User: My target is sporulation protein YqfC from an unclassified Candidatus Epulonipiscium, possibly just one domain of it.

Target sequence: MNGVFDQMPVITILGNETLTIENFLNIIEYNDETIRLKLKIGIVAITGRQLEAKNMTQDQITIKGYIEGINFIKLGG

Starting nanobody, numbered sequentially: QVQLVESGGGLVQPGGSLRLSCAASGFTLSSYYMGWFRQDPGKEREFVAALFGSGGLTAYADSVKGRFTISRDNAKNTLYLQMNNPKPEDTAVYYCARNSKKRFSQDDGYYDYWGQGTQVTVSS

Co-folded model of the target and the binder:
Amino acid sequence: MNGVFDQMPVITILGNETLTIENFLNIIEYNDETIRLKLKIGIVAITGRQLEAKNMTQDQITIKGYIEGINFIKLGG
Amino acid sequence: QVQLVESGGGLVQPGGSLRLSCAASGFTLSSYYMGWFRQDPGKEREFVAALFGSGGLTAYADSVKGRFTISRDNAKNTLYLQMNNPKPEDTAVYYCARNSKKRFSQDDGYYDYWGQGTQVTVSS
């Protein structure tokens, strides 16, 4: 399998300053206001201010900063 | 003056390996987000790999993930692309590029300096 074993993405939010995504497939865009990730279900956009990835593995990323929005876009096309 | 010079291209057999180099001058490579792109004649330039963020985060196009590895050597001010298990579809001119905005994207419009490219040909 493509490194993701039919596992759905899991998004965990601690307050509005820490967000972890498990089982993401790829990173599309990264800056201090927007981080876009490809997921099995589509693209998620994390928006805010002073965003920074503190840890990133092949399929898990932890984002810190002032998180203002989480938008699922381009779901299924 | 900022310059990026790619080298290491050539003919490679499927299943072999090849390492591309991009020697940077006029700037400190580790201070910028960097990327590799490729282009066949008559086609749009395609994202291959990037090295970004303060901690050396990496991203890869789906088509090369697991086979190609981007890395850098700060002492030599050089960016690398290790191409393992190349396929005929990987045949292209490969370009090294510098991101000017500290805004990683797979879109080539975020890159302001480009090398002249090095040809990689994967025999069928």

Advisor: All structures and outcomes here come from comparing computed predictions, and none is measured.

User: In the binder, CDR2's Thr58 grazes the target's Ile27 and Met56, while CDR3's Phe104 lies along target residues Ile27 to Tyr30, sharing a backbone hydrogen bond with Tyr30. Would T58M with F104M tighten or loosen the grip?

Advisor: Loosen it, the predictions say, so the start remains the running best. Met104 keeps the same partners, Met58 brushes only Met56, and the binder's Arg103 loses its salt bridge to the target's Glu33. A flexible chain may cover this strand less well than a ring, though either substitution could be responsible.

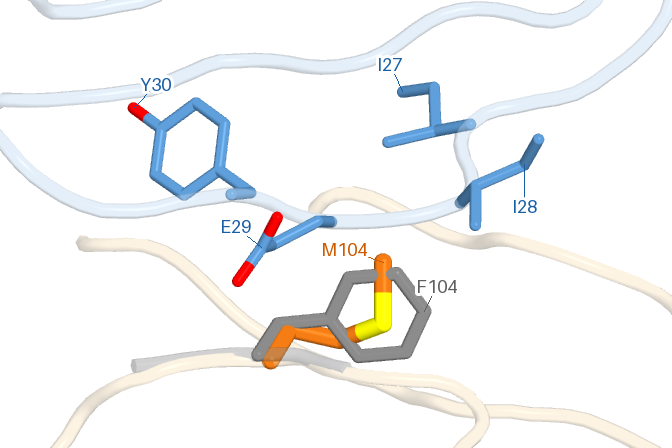
F104M beside target Ile27 to Tyr30, with the old side chain gray, the new one orange and target residues blue. In every panel, a dashed line is a polar contact in that particular model; the description keeps to bonds found in a majority of the models.

User: The binder's Leu57, in CDR2, rests against the target's Tyr30 and Met56. What would you anticipate from L57M together with F104Y?

Advisor: A predicted improvement, and both carry forward. Met57 additionally reaches the target's Ala53. Tyr104 keeps the phenylalanine's contacts and adds a hydrogen bond to the Ile27 backbone, while the binder's Gln106 loses its bonds to Ile27 and Ile28. Either new contact could explain the gain.

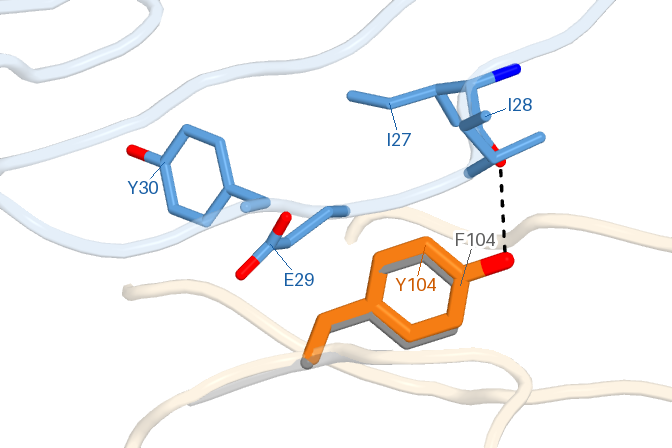
F104Y with target Ile27, Ile28, Glu29 and Tyr30.

User: In CDR2, Ser54 hydrogen-bonds to the target's Glu52, and Gly55 has no stable partner. Would dropping the S54D, G55N mutant mean missing a better binder?

Advisor: Yes, keep it; it is predicted to bind better and becomes the running best. The binder's new Asn55 hydrogen-bonds to the target's Ala53 backbone. Asp54 puts a negative charge near Glu52, normally unfavorable, so the asparagine may be outweighing a cost, but the two are not tested separately.

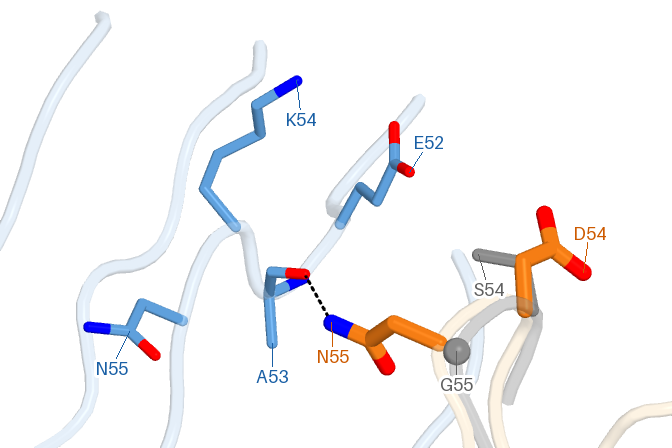
S54D and G55N near target Glu52, Ala53 and Lys54.

User: The binder's Tyr104 spans target Ile27 to Tyr30, with hydrogen bonds at both ends. After Y104A, how well does it bind?

Advisor: Probably far less well, and the model finds no reliable placement for it. Alanine removes both ring and hydroxyl, which suggests this side chain anchors the interface.

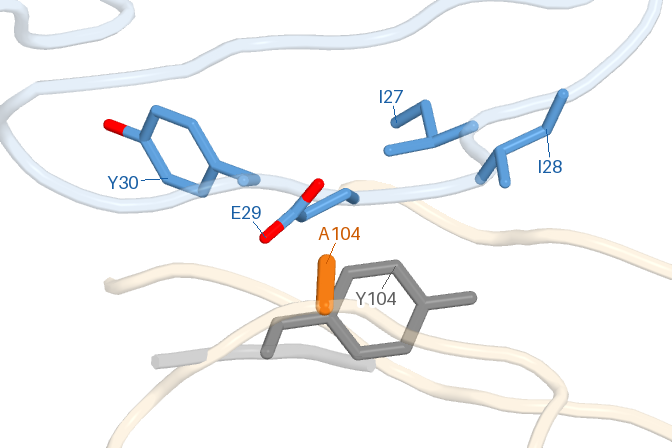
Y104A alongside target Ile27 to Tyr30.

User: CDR3's Arg103 leans on the target's Asn31 and forms a salt bridge with Glu33. I need something at least as good as the running best. Does R103H clear that bar?

Advisor: Yes, it surpasses it in the predictions and is carried forward. His103 gives up the salt bridge but both touches and hydrogen-bonds to the target's Glu29 and Asn31. A compact polar ring apparently suits this spot better than a long charged chain.

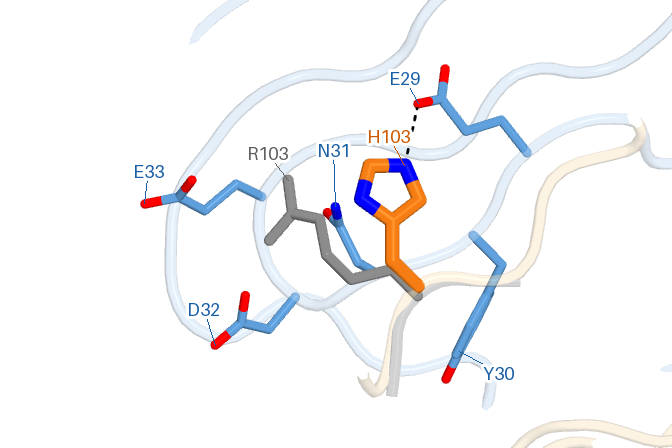
R103H with target Glu29, Asn31 and Glu33.

User: Tyr33 in CDR1 only skims the target's Tyr30, and Tyr110 in CDR3 skims Glu29. Would Y33W with Y110L strengthen or weaken the hold?

Advisor: Weaken it greatly, by prediction, leaving no dependable docking arrangement. Such light contacts don't explain that; one or both tyrosines may support the binding loops.

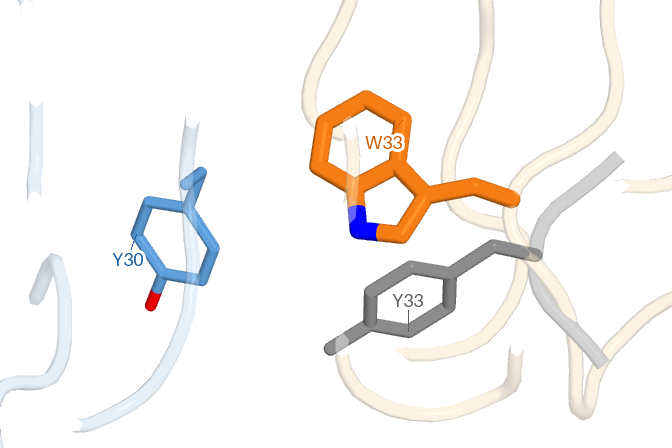
Y33W near target Tyr30.

User: In the current model, the binder's Asn55 only brushes target Ala53 and Lys54, while His103 bonds to Glu29 and Asn31. What should I expect from N55H plus H103F?

Advisor: A steep computed decline. His55 just grazes the target's Glu52. Phe103 still touches Glu29 and Asn31 but cannot hydrogen-bond with its ring, a plausible cost, although position 55 may contribute too.

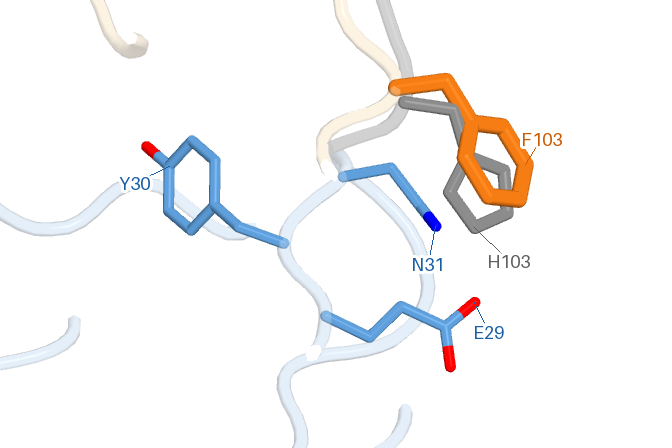
H103F with target Glu29, Tyr30 and Asn31.

User: CDR3's Ser105 has only faint contact with the target's Ile28. Would skipping S105K cost me a better binder?

Advisor: Yes, modelled binding improves, making this the running best. Lys105 reaches far enough to lie against the target's Glu29. Its positive charge may suit that acidic neighbor, though no salt bridge appears.

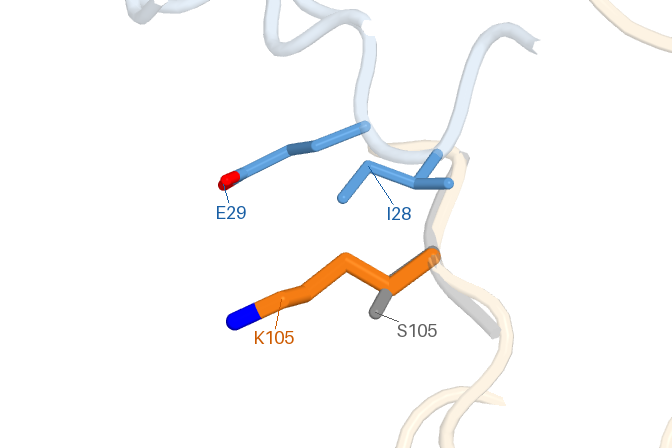
S105K beside target Ile28 and Glu29.

User: The binder's Asn55 now shows its bond to the target's Ala53 backbone again, and CDR3's Lys102 lightly touches Tyr30 and Asn31. How does binding look after N55T and K102L?

Advisor: Probably much poorer, with no trustworthy complex predicted. Threonine may be too short for that bond, or leucine may sit badly in a polar position; this mutant can't distinguish them.

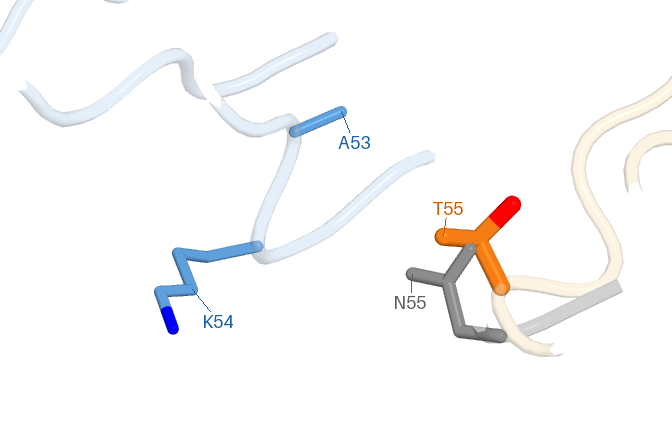
N55T near target Ala53 and Lys54.

User: CDR2's Phe52 presses against the target's Ile27 and Tyr30. Does F52E at least match the running best?

Advisor: No, it is predicted to fall far short, and its position on the target becomes uncertain. The likely reason is that a charged carboxylate replaces a ring covering a hydrophobic patch.

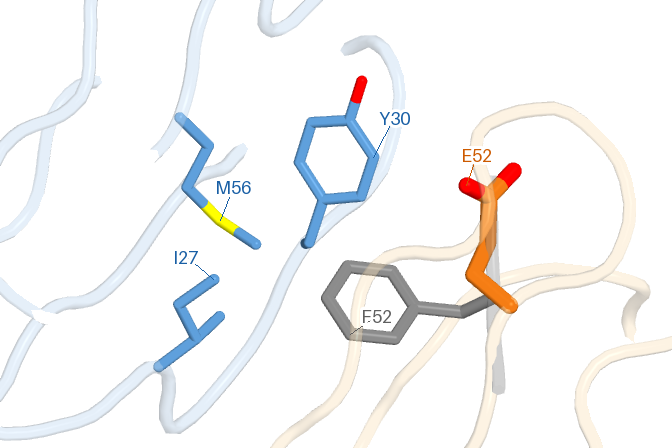
F52E with target Ile27, Tyr30 and Met56.

User: Binder residues Phe52 and Tyr104 both contact target Ile27 and Tyr30. Would F52I with Y104W tighten or loosen things?

Advisor: Loosen them sharply, according to the model. Ile52 loses Tyr30, and Trp104 still covers the strand but lacks the Ile27 hydrogen bond. The binder's framework Asp62 also loses its bond to the target's Asn26. New contacts from binder Tyr33, Met57 and Gln106 apparently don't compensate.

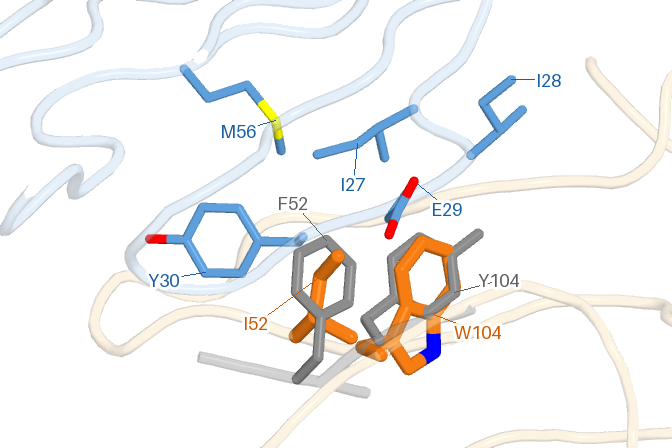
F52I and Y104W with target Ile27 to Tyr30 and Met56.

User: The binder's Met57 nestles among target Tyr30, Ala53 and Met56. What would you anticipate from M57F?

Advisor: Essentially no predicted change, so methionine stays. Phe57 keeps Ala53 and Met56 and trades Tyr30 for the target's Asn55. The site seems to accept more than one large hydrophobic shape.

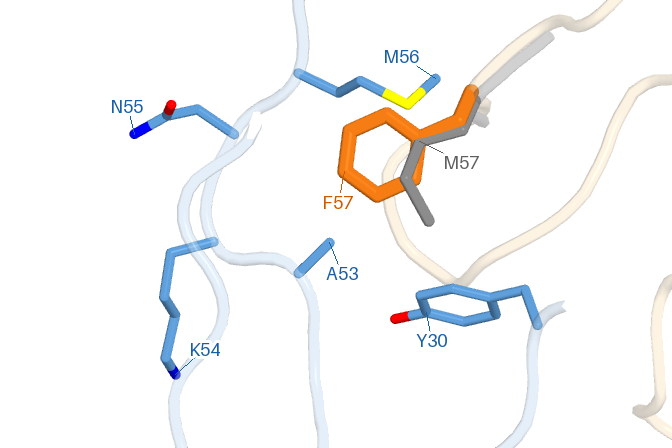
M57F among target Tyr30, Ala53, Asn55 and Met56.

User: CDR2's Ala59 grazes target Asn26 and Ile27, and Tyr104 bonds to the Ile27 backbone. If I drop the A59Y, Y104F mutant, do I miss a better binder?

Advisor: No, drop it; predicted binding falls heavily. Tyr59 bonds to Asn26 and touches Ile27, but the binder's Tyr60 and Asp62 lose their Asn26 bonds. Phe104 loses the Ile27 bond and contact with Ile28 and Glu29, and the binder's Phe52 shifts from Ile27 to Met56. Since phenylalanine covers the whole stretch in the starting design, bulky Tyr59 may be displacing the binder.

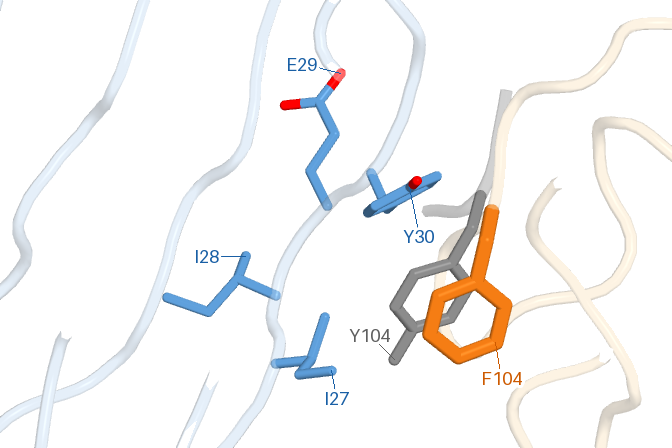
Y104F alongside target Ile27 to Tyr30.

User: The binder's Tyr33 skims target Tyr30, and Met57 contacts Tyr30, Ala53 and Met56. After Y33L and M57H, how well does it bind?

Advisor: Much less well, the computation suggests. Leu33 has no lasting partner. His57 touches the target's Asn55 and Met56, bonding to the latter's backbone, but leaves Tyr30 and Ala53. The binder's Phe52 slips off Ile27, and Gln106 off Ile28. A polar ring at 57 or lost support from Tyr33 could each be the cause.

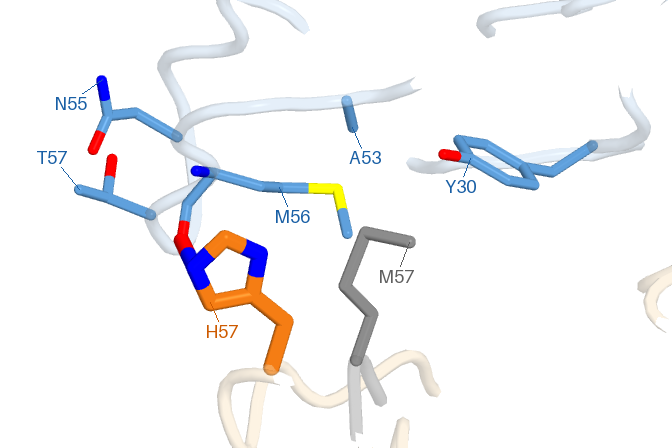
M57H with target Tyr30, Ala53, Asn55 and Met56.

User: The binder's Phe52 covers target Ile27 and Tyr30, and His103 bonds to Glu29 and Asn31. Does F52I with H103K clear the bar set by the running best?

Advisor: No, it is expected to miss by a wide margin. Ile52 holds only Tyr30, Lys103 touches only Asn31 without hydrogen bonding, and the binder's Gln106 leaves Ile28. In both mutants carrying it, isoleucine reaches just one of phenylalanine's partners, so it may be too small, though it is never tested alone.

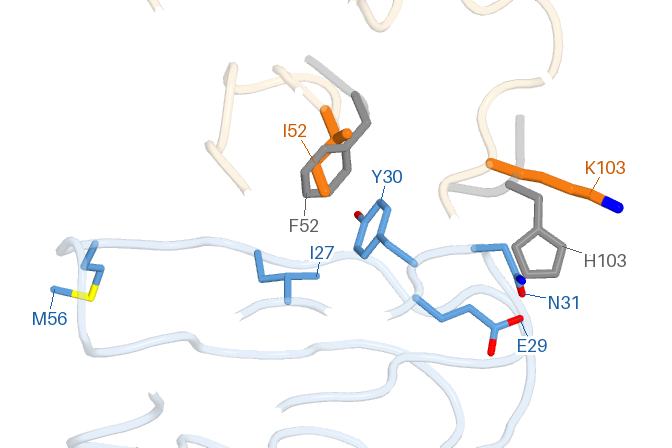
F52I and H103K with target Ile27, Glu29, Tyr30 and Asn31.

User: Would pairing Y33W, at the binder's light contact with target Tyr30, with H103F, at its bonds to Glu29 and Asn31, firm up or relax the grip?

Advisor: Relax it drastically, in the prediction, with no convincing bound arrangement. Each substitution also appears in another much weaker mutant, which casts suspicion on both without isolating either.

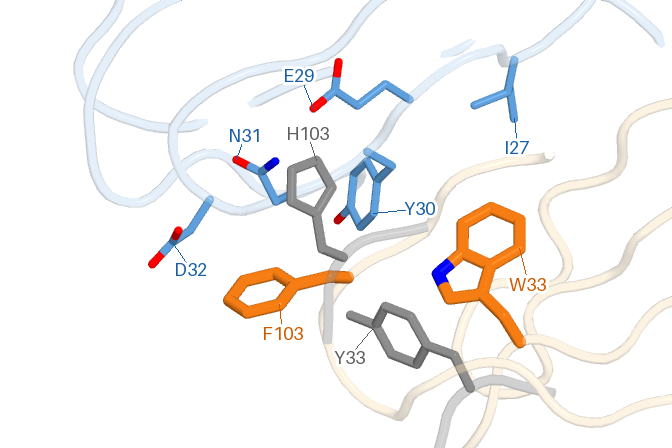
Y33W and H103F near target Ile27, Glu29, Tyr30 and Asn31.

User: Binder residues His103 and Lys105 both touch the target's Glu29, and His103 also holds Asn31. What outcome would H103R with K105N bring?

Advisor: A modelled decline. Arg103 regains the Glu33 salt bridge and still touches Asn31, but loses histidine's hydrogen bonds, while Asn105 merely brushes Ile28 and Glu29. Both loosen contact with Glu29, which seems to matter more than reaching Glu33.

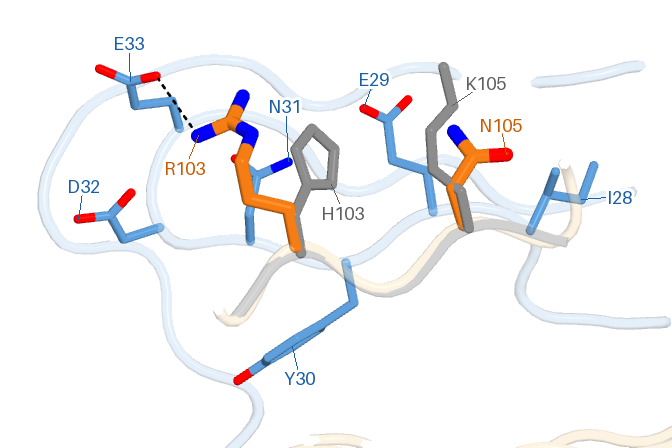
H103R and K105N along target Ile28 to Glu33.

User: I'm tempted to leave out Y104R, which replaces the binder's ring lying along target Ile27 to Tyr30. Would I lose a better binder?

Advisor: No, predicted binding drops severely, and the model cannot settle on a binding mode. Arginine is long and can donate hydrogen bonds, but its charge and flexibility probably suit this partly hydrophobic surface poorly.

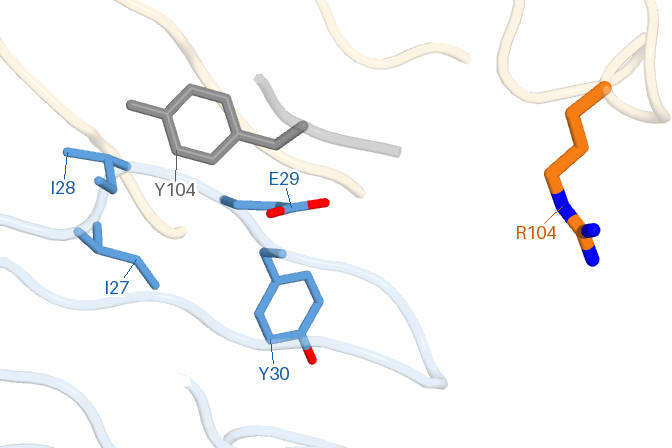
Y104R, laid onto the earlier design's pose, with target Ile27 to Tyr30.

User: And after Y104W alone, replacing that same ring and its bond to the target's Ile27, how is binding?

Advisor: Probably far weaker. Trp104 keeps the strand contacts and the Tyr30 backbone bond, but not the Ile27 bond. The binder's Gln106 gains a backbone bond with Ile28, while Asp62 again loses Asn26. Being aromatic seems insufficient; the larger ring may nudge the binder out of position.

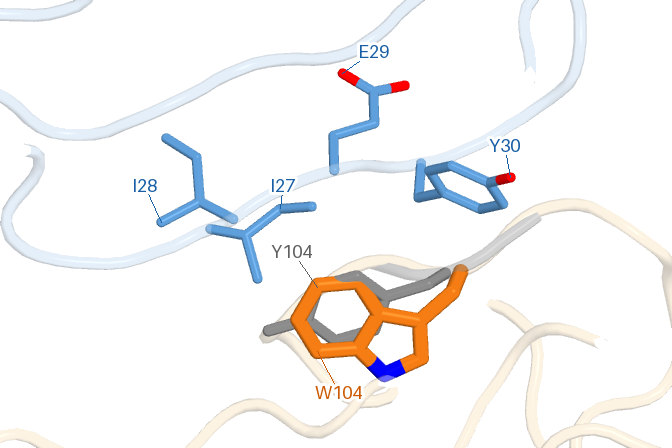
Y104W against target Ile27 to Tyr30.

User: Which design is best overall?

Advisor: The one carrying S54D, G55N, L57M, R103H, F104Y and S105K. It is predicted to bind far better than the start, with a confidently modelled interface.

Final sequence: QVQLVESGGGLVQPGGSLRLSCAASGFTLSSYYMGWFRQDPGKEREFVAALFGDNGMTAYADSVKGRFTISRDNAKNTLYLQMNNPKPEDTAVYYCARNSKKHYKQDDGYYDYWGQGTQVTVSS

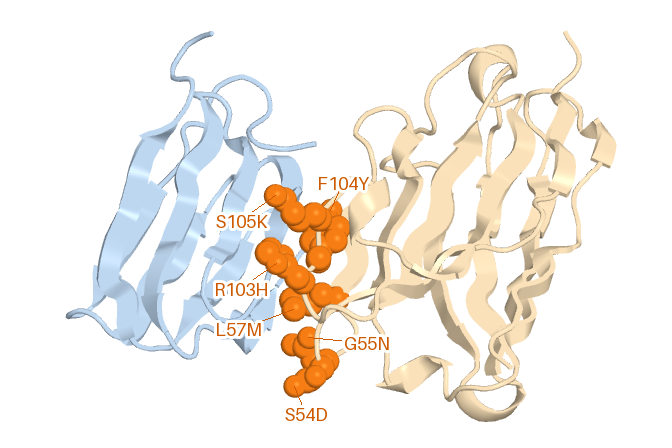
The whole final complex, target pale blue and binder pale orange, with side chains that differ from the start as orange spheres.

User: What does this target want from a binder?

Advisor: The predictions favor covering the target's Ile27 and Tyr30 with two binder rings, phenylalanine at 52 and tyrosine at 104, the latter also bonding to the target's backbone. They favor histidine at 103 for Glu29 and Asn31, lysine at 105 against Glu29, and methionine or phenylalanine at 57 against Ala53 and Met56. Binder Asn55 adds a bond to Ala53, though its benefit is seen only alongside Asp54. Framework residues Tyr60, Asp62 and Lys65 are best preserved, as they hold the target's Leu25, Asn26 and Lys38.

The predictions disfavor glutamate at 52 and alanine, arginine or tryptophan at 104. On the less certain evidence of paired substitutions, they also argue against isoleucine at 52, bulk at 59, phenylalanine or lysine at 103, and replacing Tyr33, however light its contact looks.